# Fitting an antibody to a cold shock domain protein

The surface this antibody Fv covers on a cold shock domain-containing protein from Nocardiaceae mixes aromatic side chains with charged residues and exposed loop backbone. All structures and binding changes described here come from computation, not experiment.

Target: MPAPVPTSTTRAVVREFNGEEGWGVLDAPELPGGCWVFYSSIEGSGFRMLYPGQHVTVEYVDLVAEYGPEAEQDWYRYRAERVKPLPS

Starting design: VH: EVQLVQSGAEVKKPGASVKVSCKASGYTFTDYPMHWVRQAPGQGLEWIGYIDPEYGYATYRRKFQGRVTMTADTSTSTVYMELSSLRSEDTAVYYCARNLDGSKTAVFYYWGQGTLVTVSS VL: DVQVTQSPSSLSASVGDRVTITCRSSQSKYDEYGDNFASWYLHKPGKAPQLLIYETSNRVSGVPDRFSGSGSGTDFTLTISSLQPEDFATYYCQQYHGNTLTFGQGTKVEIK

Predicted complex (target, then binder):
């Protein structure tokens, strides 16, 4: 079993979410260029979705730090591992 | 206990618009998105999009983008789907549908009774 | 976009027969990130679709155990172990690749 990769946690705002395909991008000062999120990383008991402008807590991995300077997830340095929507 | 009750059948001419309603009961309306699915005669099921009734955000399948608008009225627990610039190919039964409790993907357990929309000259 | 194809498109069978319907999809660029599940629906004329199986193999409460689902990746199967008169219907799969919002074209099951 591979060891868990180190992650960090911050607050972020949803830049966009493609509900048809299930991917989106989160923004935070700690995440230059944005953080890629796929629906499977969204916490909740129902249909998993995000909306532009929504505030979240994100646990993310820095792909370059963990896998080297050529690593990206669909053109993004940061990948969300867990996303918790925040109450508005 | 969960029920989705849709508005009645519509007959429209090409170029018109149609607005179908779906009234929900038996659950907390704002906790679940409402999806729309249609079936044209002799065709399979086709997903159109969904709306989150709490925030009013909607997502539409690309082929319907620009012709479909979904809205929600939380005071009546009702979702509306409006399809404009109707063509004969839009003749179909239109269903509203809600996810199974606890499902993290689009798994439609609760369905409205369907609304036949006929587009003919 | 993910394309979902069922086989066969139609079949005729007798009460008591074992029926197998397959559901295959094209791969999606999101397949490595998301869940790869299928759901199965039964649809009769004049009625709303009925969910039978979700997340590949889970039967909805009240669905008879003659219905079972299996598969993984892009290939999924619905099996009816002993076809009953009430099972004549059109069956649809829906696959979960990326966001699983595409149905198969349907399989019409007719009783001889």

Binder residues are marked heavy or light, and all others belong to the target. Numbering is sequential along each chain. Each step is compared with the working design, the best so far.

## Heavy S103R

Problem: Heavy Ser103, in CDR-H3, hydrogen-bonds to Phe47, backbone to backbone. What does arginine do here?

Solution: Predicted binding is weaker, and no reliable pose emerges. Arginine's bulk or charge may fit poorly.

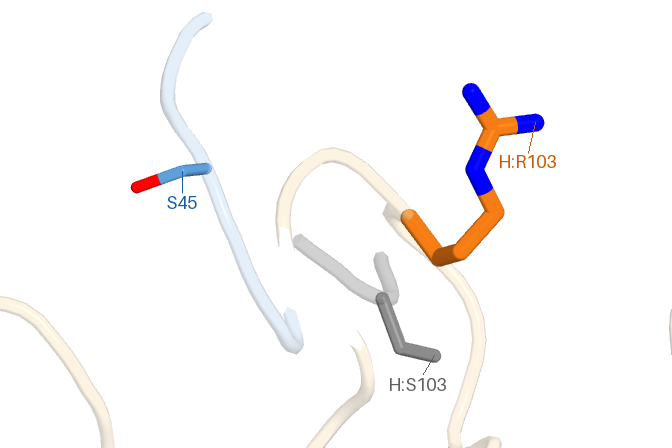
Heavy S103R, with the old side chain gray, the new one orange and target Ser45 blue. The close-ups each come from a single predicted structure, whose polar contacts are dashed; some don't hold up in repeat predictions, and the text doesn't count them.

## Heavy N99E

Problem: Heavy Asn99, in CDR-H3, only grazes Phe47. How does glutamate compare?

Solution: Predicted binding is much stronger, and the substitution is kept. Glutamate lies against Gly46 and Phe47 and hydrogen-bonds to the Phe47 backbone, so its longer reach probably anchors this loop. Heavy Arg62 also gains a salt bridge to Glu20, though some packing on Met49 is lost.

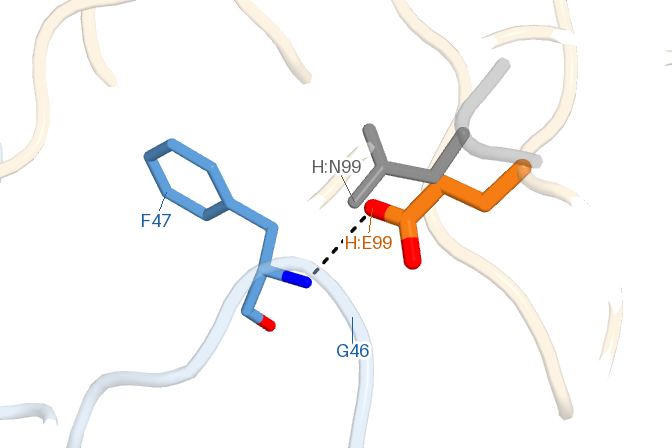
Heavy N99E with target Gly46 and Phe47.

## Light Y33L

Problem: Light Tyr33, in CDR-L1, rests against Trp36 and Phe38 and hydrogen-bonds to Gln73 and Ser40. What changes with leucine?

Solution: Predicted binding is about the same, so tyrosine stays. Leucine loses Gln73 but retains the hydrophobic packing and the backbone bond to Ser40, which may matter more.

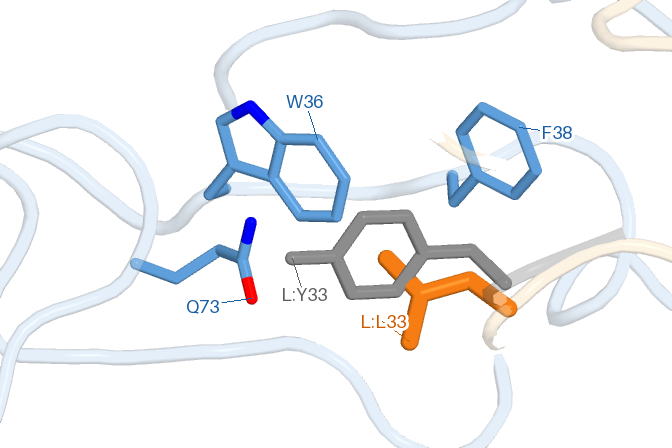
Light Y33L with target Trp36, Phe38 and Gln73.

## Heavy K104Q

Problem: Heavy Lys104, in CDR-H3, bonds through its backbone to Gly46 and Arg48. What follows from glutamine?

Solution: Predicted binding is much weaker, with no dependable pose. Glutamine offers the same backbone, so those contacts do not explain the loss.

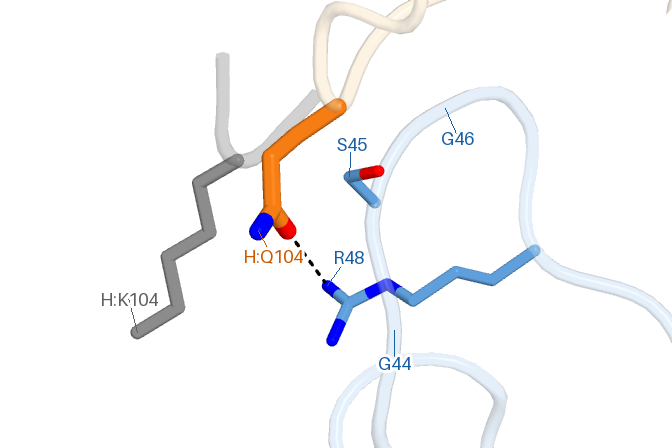
Heavy K104Q with target Gly46 and Arg48.

## Light Y30S

Problem: Light Tyr30, in CDR-L1, sits against Trp23 and Phe38 and hydrogen-bonds to Glu21. How does serine fare?

Solution: Far weaker binding is predicted, and the pose is uncertain. Serine keeps a hydroxyl but probably cannot replace a ring among aromatic neighbours.

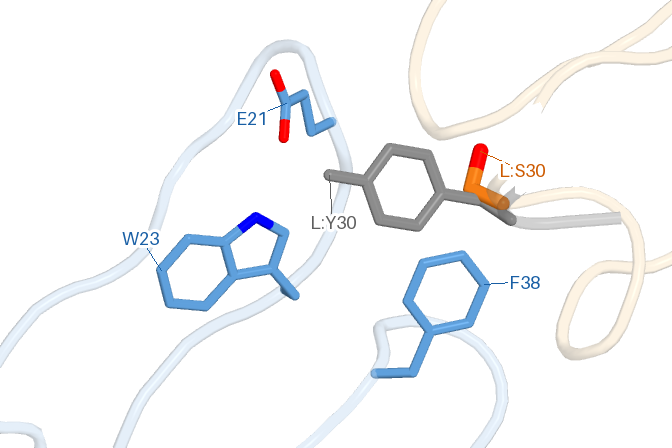
Light Y30S with target Glu21, Trp23 and Phe38.

## Light N99A

Problem: Light Asn99, in CDR-L3, bonds to the backbones of Gly19, Glu20 and Arg48 and touches Gly22, Tyr39 and Phe47. What happens with alanine?

Solution: Predicted binding weakens. Only the Tyr39 contact survives, suggesting that the amide holds this network together.

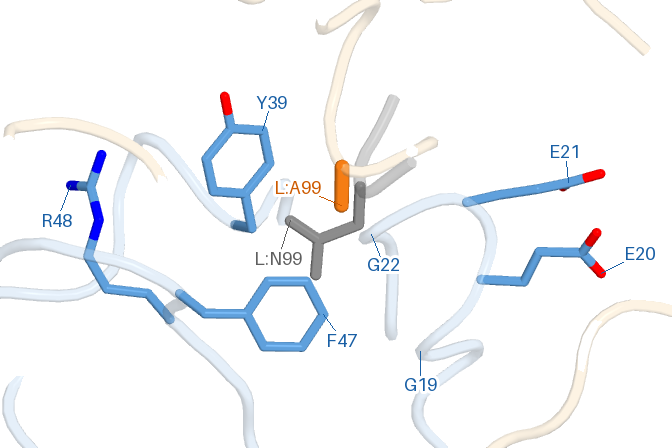
Light N99A with target Gly19, Glu20, Tyr39 and Arg48.

## Heavy Y50T and Y57W

Problem: In CDR-H2, heavy Tyr50 touches Phe47 and Met49, while heavy Tyr57 meets Tyr51. What if the first shrinks and the second grows?

Solution: Predicted binding is stronger, and both substitutions join the working design. Threonine keeps only Phe47, while tryptophan spans Tyr51 and Pro52. The broader ring may help, but the two effects cannot be separated.

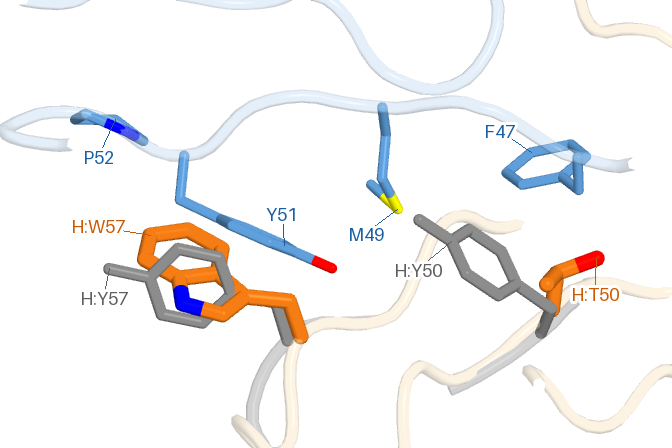
Heavy Y50T and Y57W with target Phe47, Met49, Tyr51 and Pro52.

## Light Y96K

Problem: Light Tyr96, in CDR-L3, leans on Tyr39. How does lysine behave there?

Solution: Predicted binding strengthens, and lysine is carried forward. It still packs against Tyr39, and light Tyr33 gains a hydrogen bond to Gln73. These small changes leave the cause unclear.

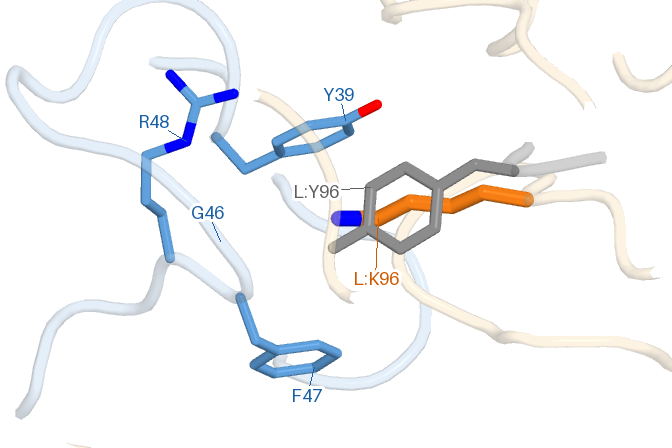
Light Y96K with target Tyr39, Gly46, Phe47 and Arg48.

## Heavy T50Y and W57Y

Problem: Heavy Thr50 touches Phe47, and heavy Trp57 covers Tyr51 and Pro52. What does restoring both tyrosines do now?

Solution: Predicted binding is much weaker. Both tyrosines reach Met49, but the Pro52 contact and the bond from heavy Lys104 to Gly46 disappear. Packing against Met49 apparently does not compensate.

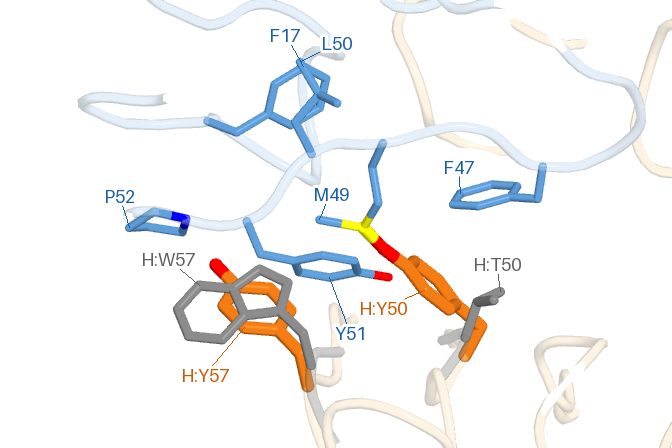
Heavy T50Y and W57Y with target Phe47, Met49, Tyr51 and Pro52.

## Heavy S103D and light D35Y

Problem: Heavy Ser103 now bonds to the Gly46 backbone. Light Asp35, in CDR-L1, makes a backbone bond to Tyr39 and a salt bridge with Arg48. What comes of changing both?

Solution: The pair gives much weaker predicted binding. Heavy Asp103 keeps its bond, while light Tyr35 trades its partners for Ser40. The lost salt bridge is a plausible cause, though neither substitution is isolated.

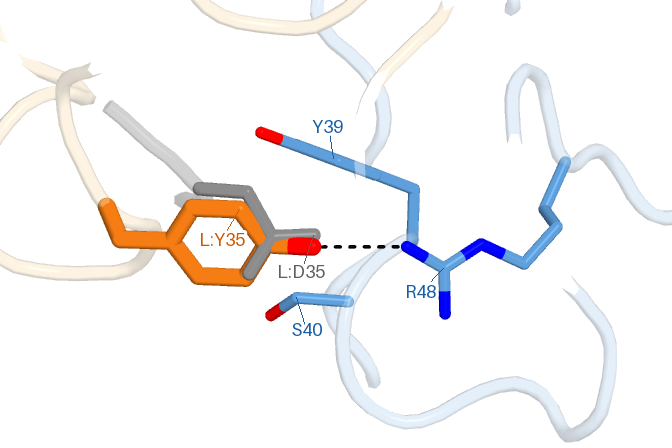
Light D35Y with target Tyr39, Ser40 and Arg48.

## Heavy T105V

Problem: Heavy Thr105, in CDR-H3, just brushes Gly46. What does the similarly shaped valine do?

Solution: Predicted binding is far weaker. Valine brushes Gly46 too, while light Tyr33 loses Gln73. The local contacts offer no explanation, though the hydroxyl may support the loop's shape.

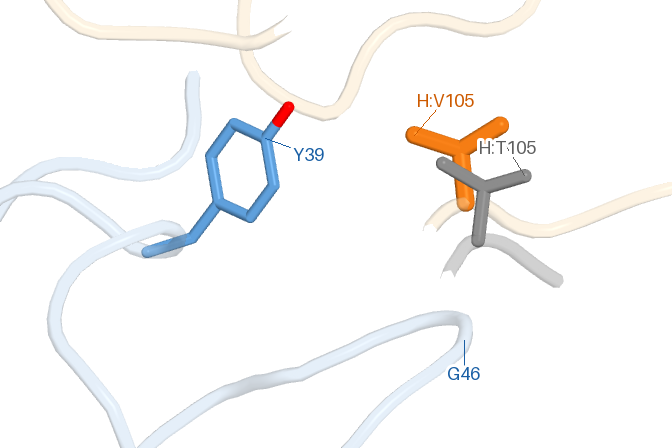
Heavy T105V with target Tyr39 and Gly46.

## Light N99S

Problem: Light Asn99 now bonds to the backbones of Gly19, Glu20, Glu21 and Arg48. How does a smaller polar residue compare?

Solution: Much weaker binding is predicted. Serine retains only the Glu20 backbone bond and packing against Phe47. Like alanine, it seems too short to bridge Gly19 and Arg48.

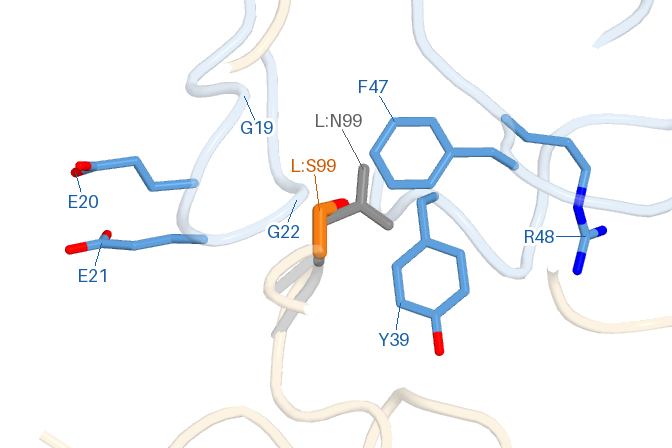
Light N99S with target Gly19, Glu20, Phe47 and Arg48.

## Light G34P

Problem: Light Gly34, in CDR-L1, skims Phe38, Tyr39 and Ser40. What is proline's effect?

Solution: Predicted binding weakens sharply. Proline makes no lasting contact, and neighbouring light Tyr33 loses Ser40 and Gln73. Proline's restricted backbone probably reshapes the loop.

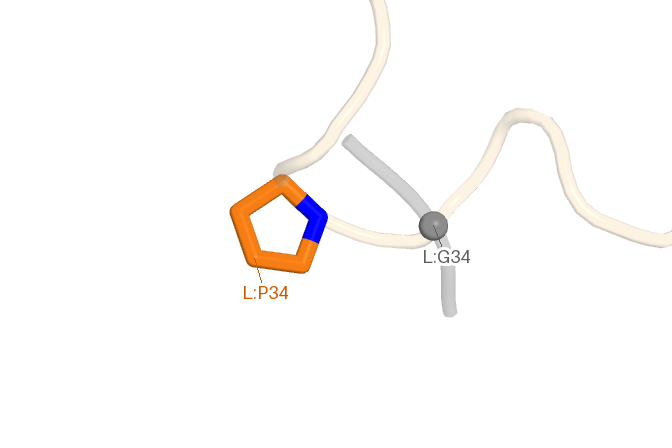
Light G34P, with the old binder laid onto the new pose.

## Heavy S103G

Problem: Heavy Ser103 pairs its backbone with that of Gly46. What if its side chain goes?

Solution: Predicted binding is essentially unchanged, and serine stays. Glycine keeps the bond, although heavy Lys104 loses its own to Gly46. This position appears to need no side chain, even if it does not welcome arginine.

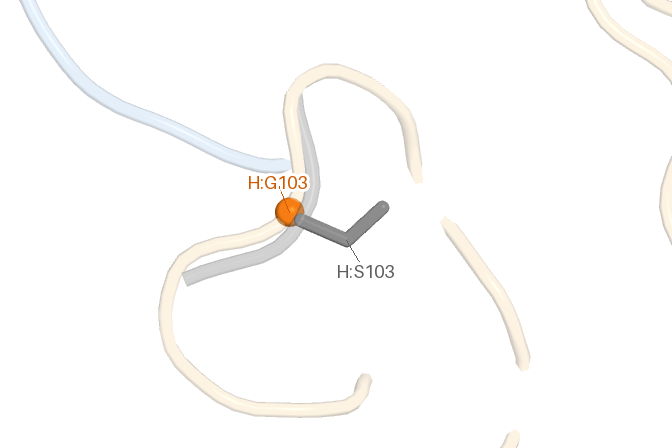
A close-up of heavy S103G.

## Heavy E99L and light Y33M

Problem: Heavy Glu99 bonds to the Phe47 backbone, and light Tyr33 contacts Trp36, Phe38, Ser40 and Gln73. How do two nonpolar replacements fare?

Solution: Predicted binding is much weaker, without a trustworthy pose. Leucine's side chain cannot make glutamate's hydrogen bond, a likely cost, but methionine may contribute too.

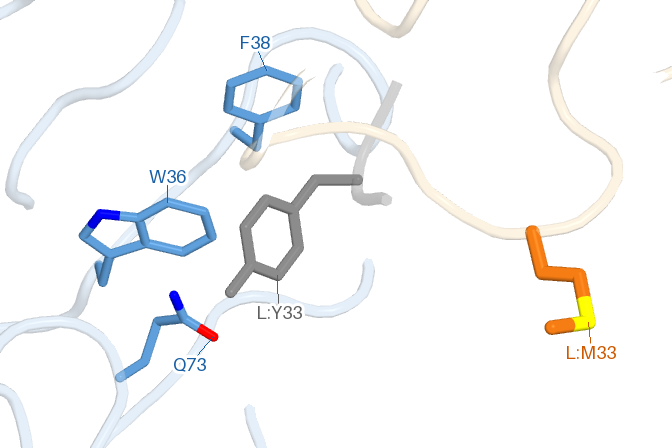
Light Y33M laid onto the earlier pose, with target Trp36, Phe38 and Gln73.

## Light Y30G and G98L

Problem: Light Tyr30 engages Glu21, Trp23 and Phe38, while light Gly98, in CDR-L3, lightly touches Glu20, Glu21, Phe38 and Tyr39. What does moving bulk between them do?

Solution: It makes predicted binding far weaker and leaves the pose unresolved. The missing ring, crowding by leucine, or both could be responsible.

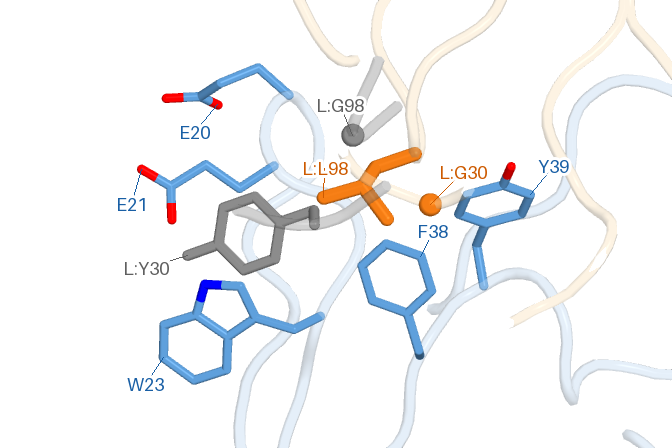
Light Y30G and G98L laid onto the earlier pose, with target Glu21, Trp23, Phe38 and Tyr39.

## Light D35T

Problem: Light Asp35 bonds to Tyr39 and pairs with the charge of Arg48. What happens with threonine?

Solution: Predicted binding is weaker. Threonine holds no steady contact, suggesting that negative charge helps secure this position.

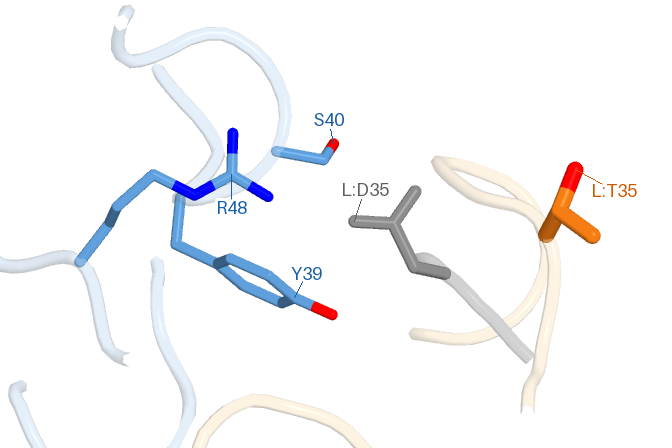
Light D35T with target Tyr39, Ser40 and Arg48.

## What this target wants

The best design carries heavy Y50T, Y57W and N99E with light Y96K. Its interface is confidently modelled, and its predicted binding is much stronger than the starting design's.

Final design: VH: EVQLVQSGAEVKKPGASVKVSCKASGYTFTDYPMHWVRQAPGQGLEWIGTIDPEYGWATYRRKFQGRVTMTADTSTSTVYMELSSLRSEDTAVYYCARELDGSKTAVFYYWGQGTLVTVSS VL: DVQVTQSPSSLSASVGDRVTITCRSSQSKYDEYGDNFASWYLHKPGKAPQLLIYETSNRVSGVPDRFSGSGSGTDFTLTISSLQPEDFATYYCQQKHGNTLTFGQGTKVEIK

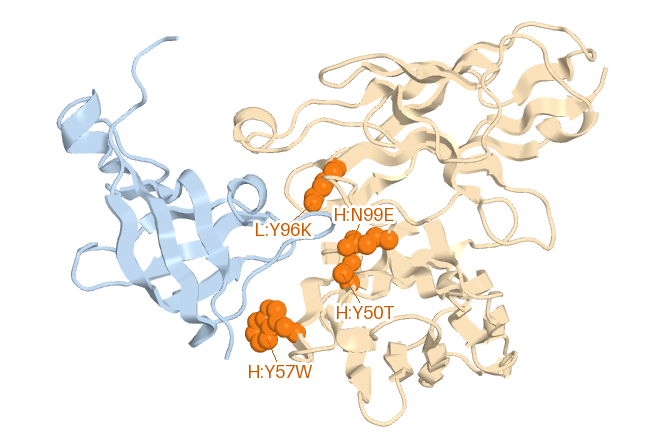
The final complex, with the target pale blue, the binder pale orange and substituted side chains as orange spheres.

The predictions favor polar side chains long enough to reach the target's loop backbone: heavy Glu99 for Phe47, and light Asn99 for Gly19 and Arg48. They also favor packing against its aromatics, with light Tyr30 on Trp23 and Phe38, and tyrosine or leucine at light 33 on Trp36 and Phe38. Heavy Thr50 and Trp57 are favored as a pair, along with light Lys96 beside Tyr39 and an acidic light Asp35 opposite Arg48.

The same predictions argue against shrinking light Tyr30 or Asn99, placing proline at light 34, or placing arginine at heavy 103. They also favor keeping heavy Lys104 and Thr105, whose side chains seem to matter more than their contacts suggest.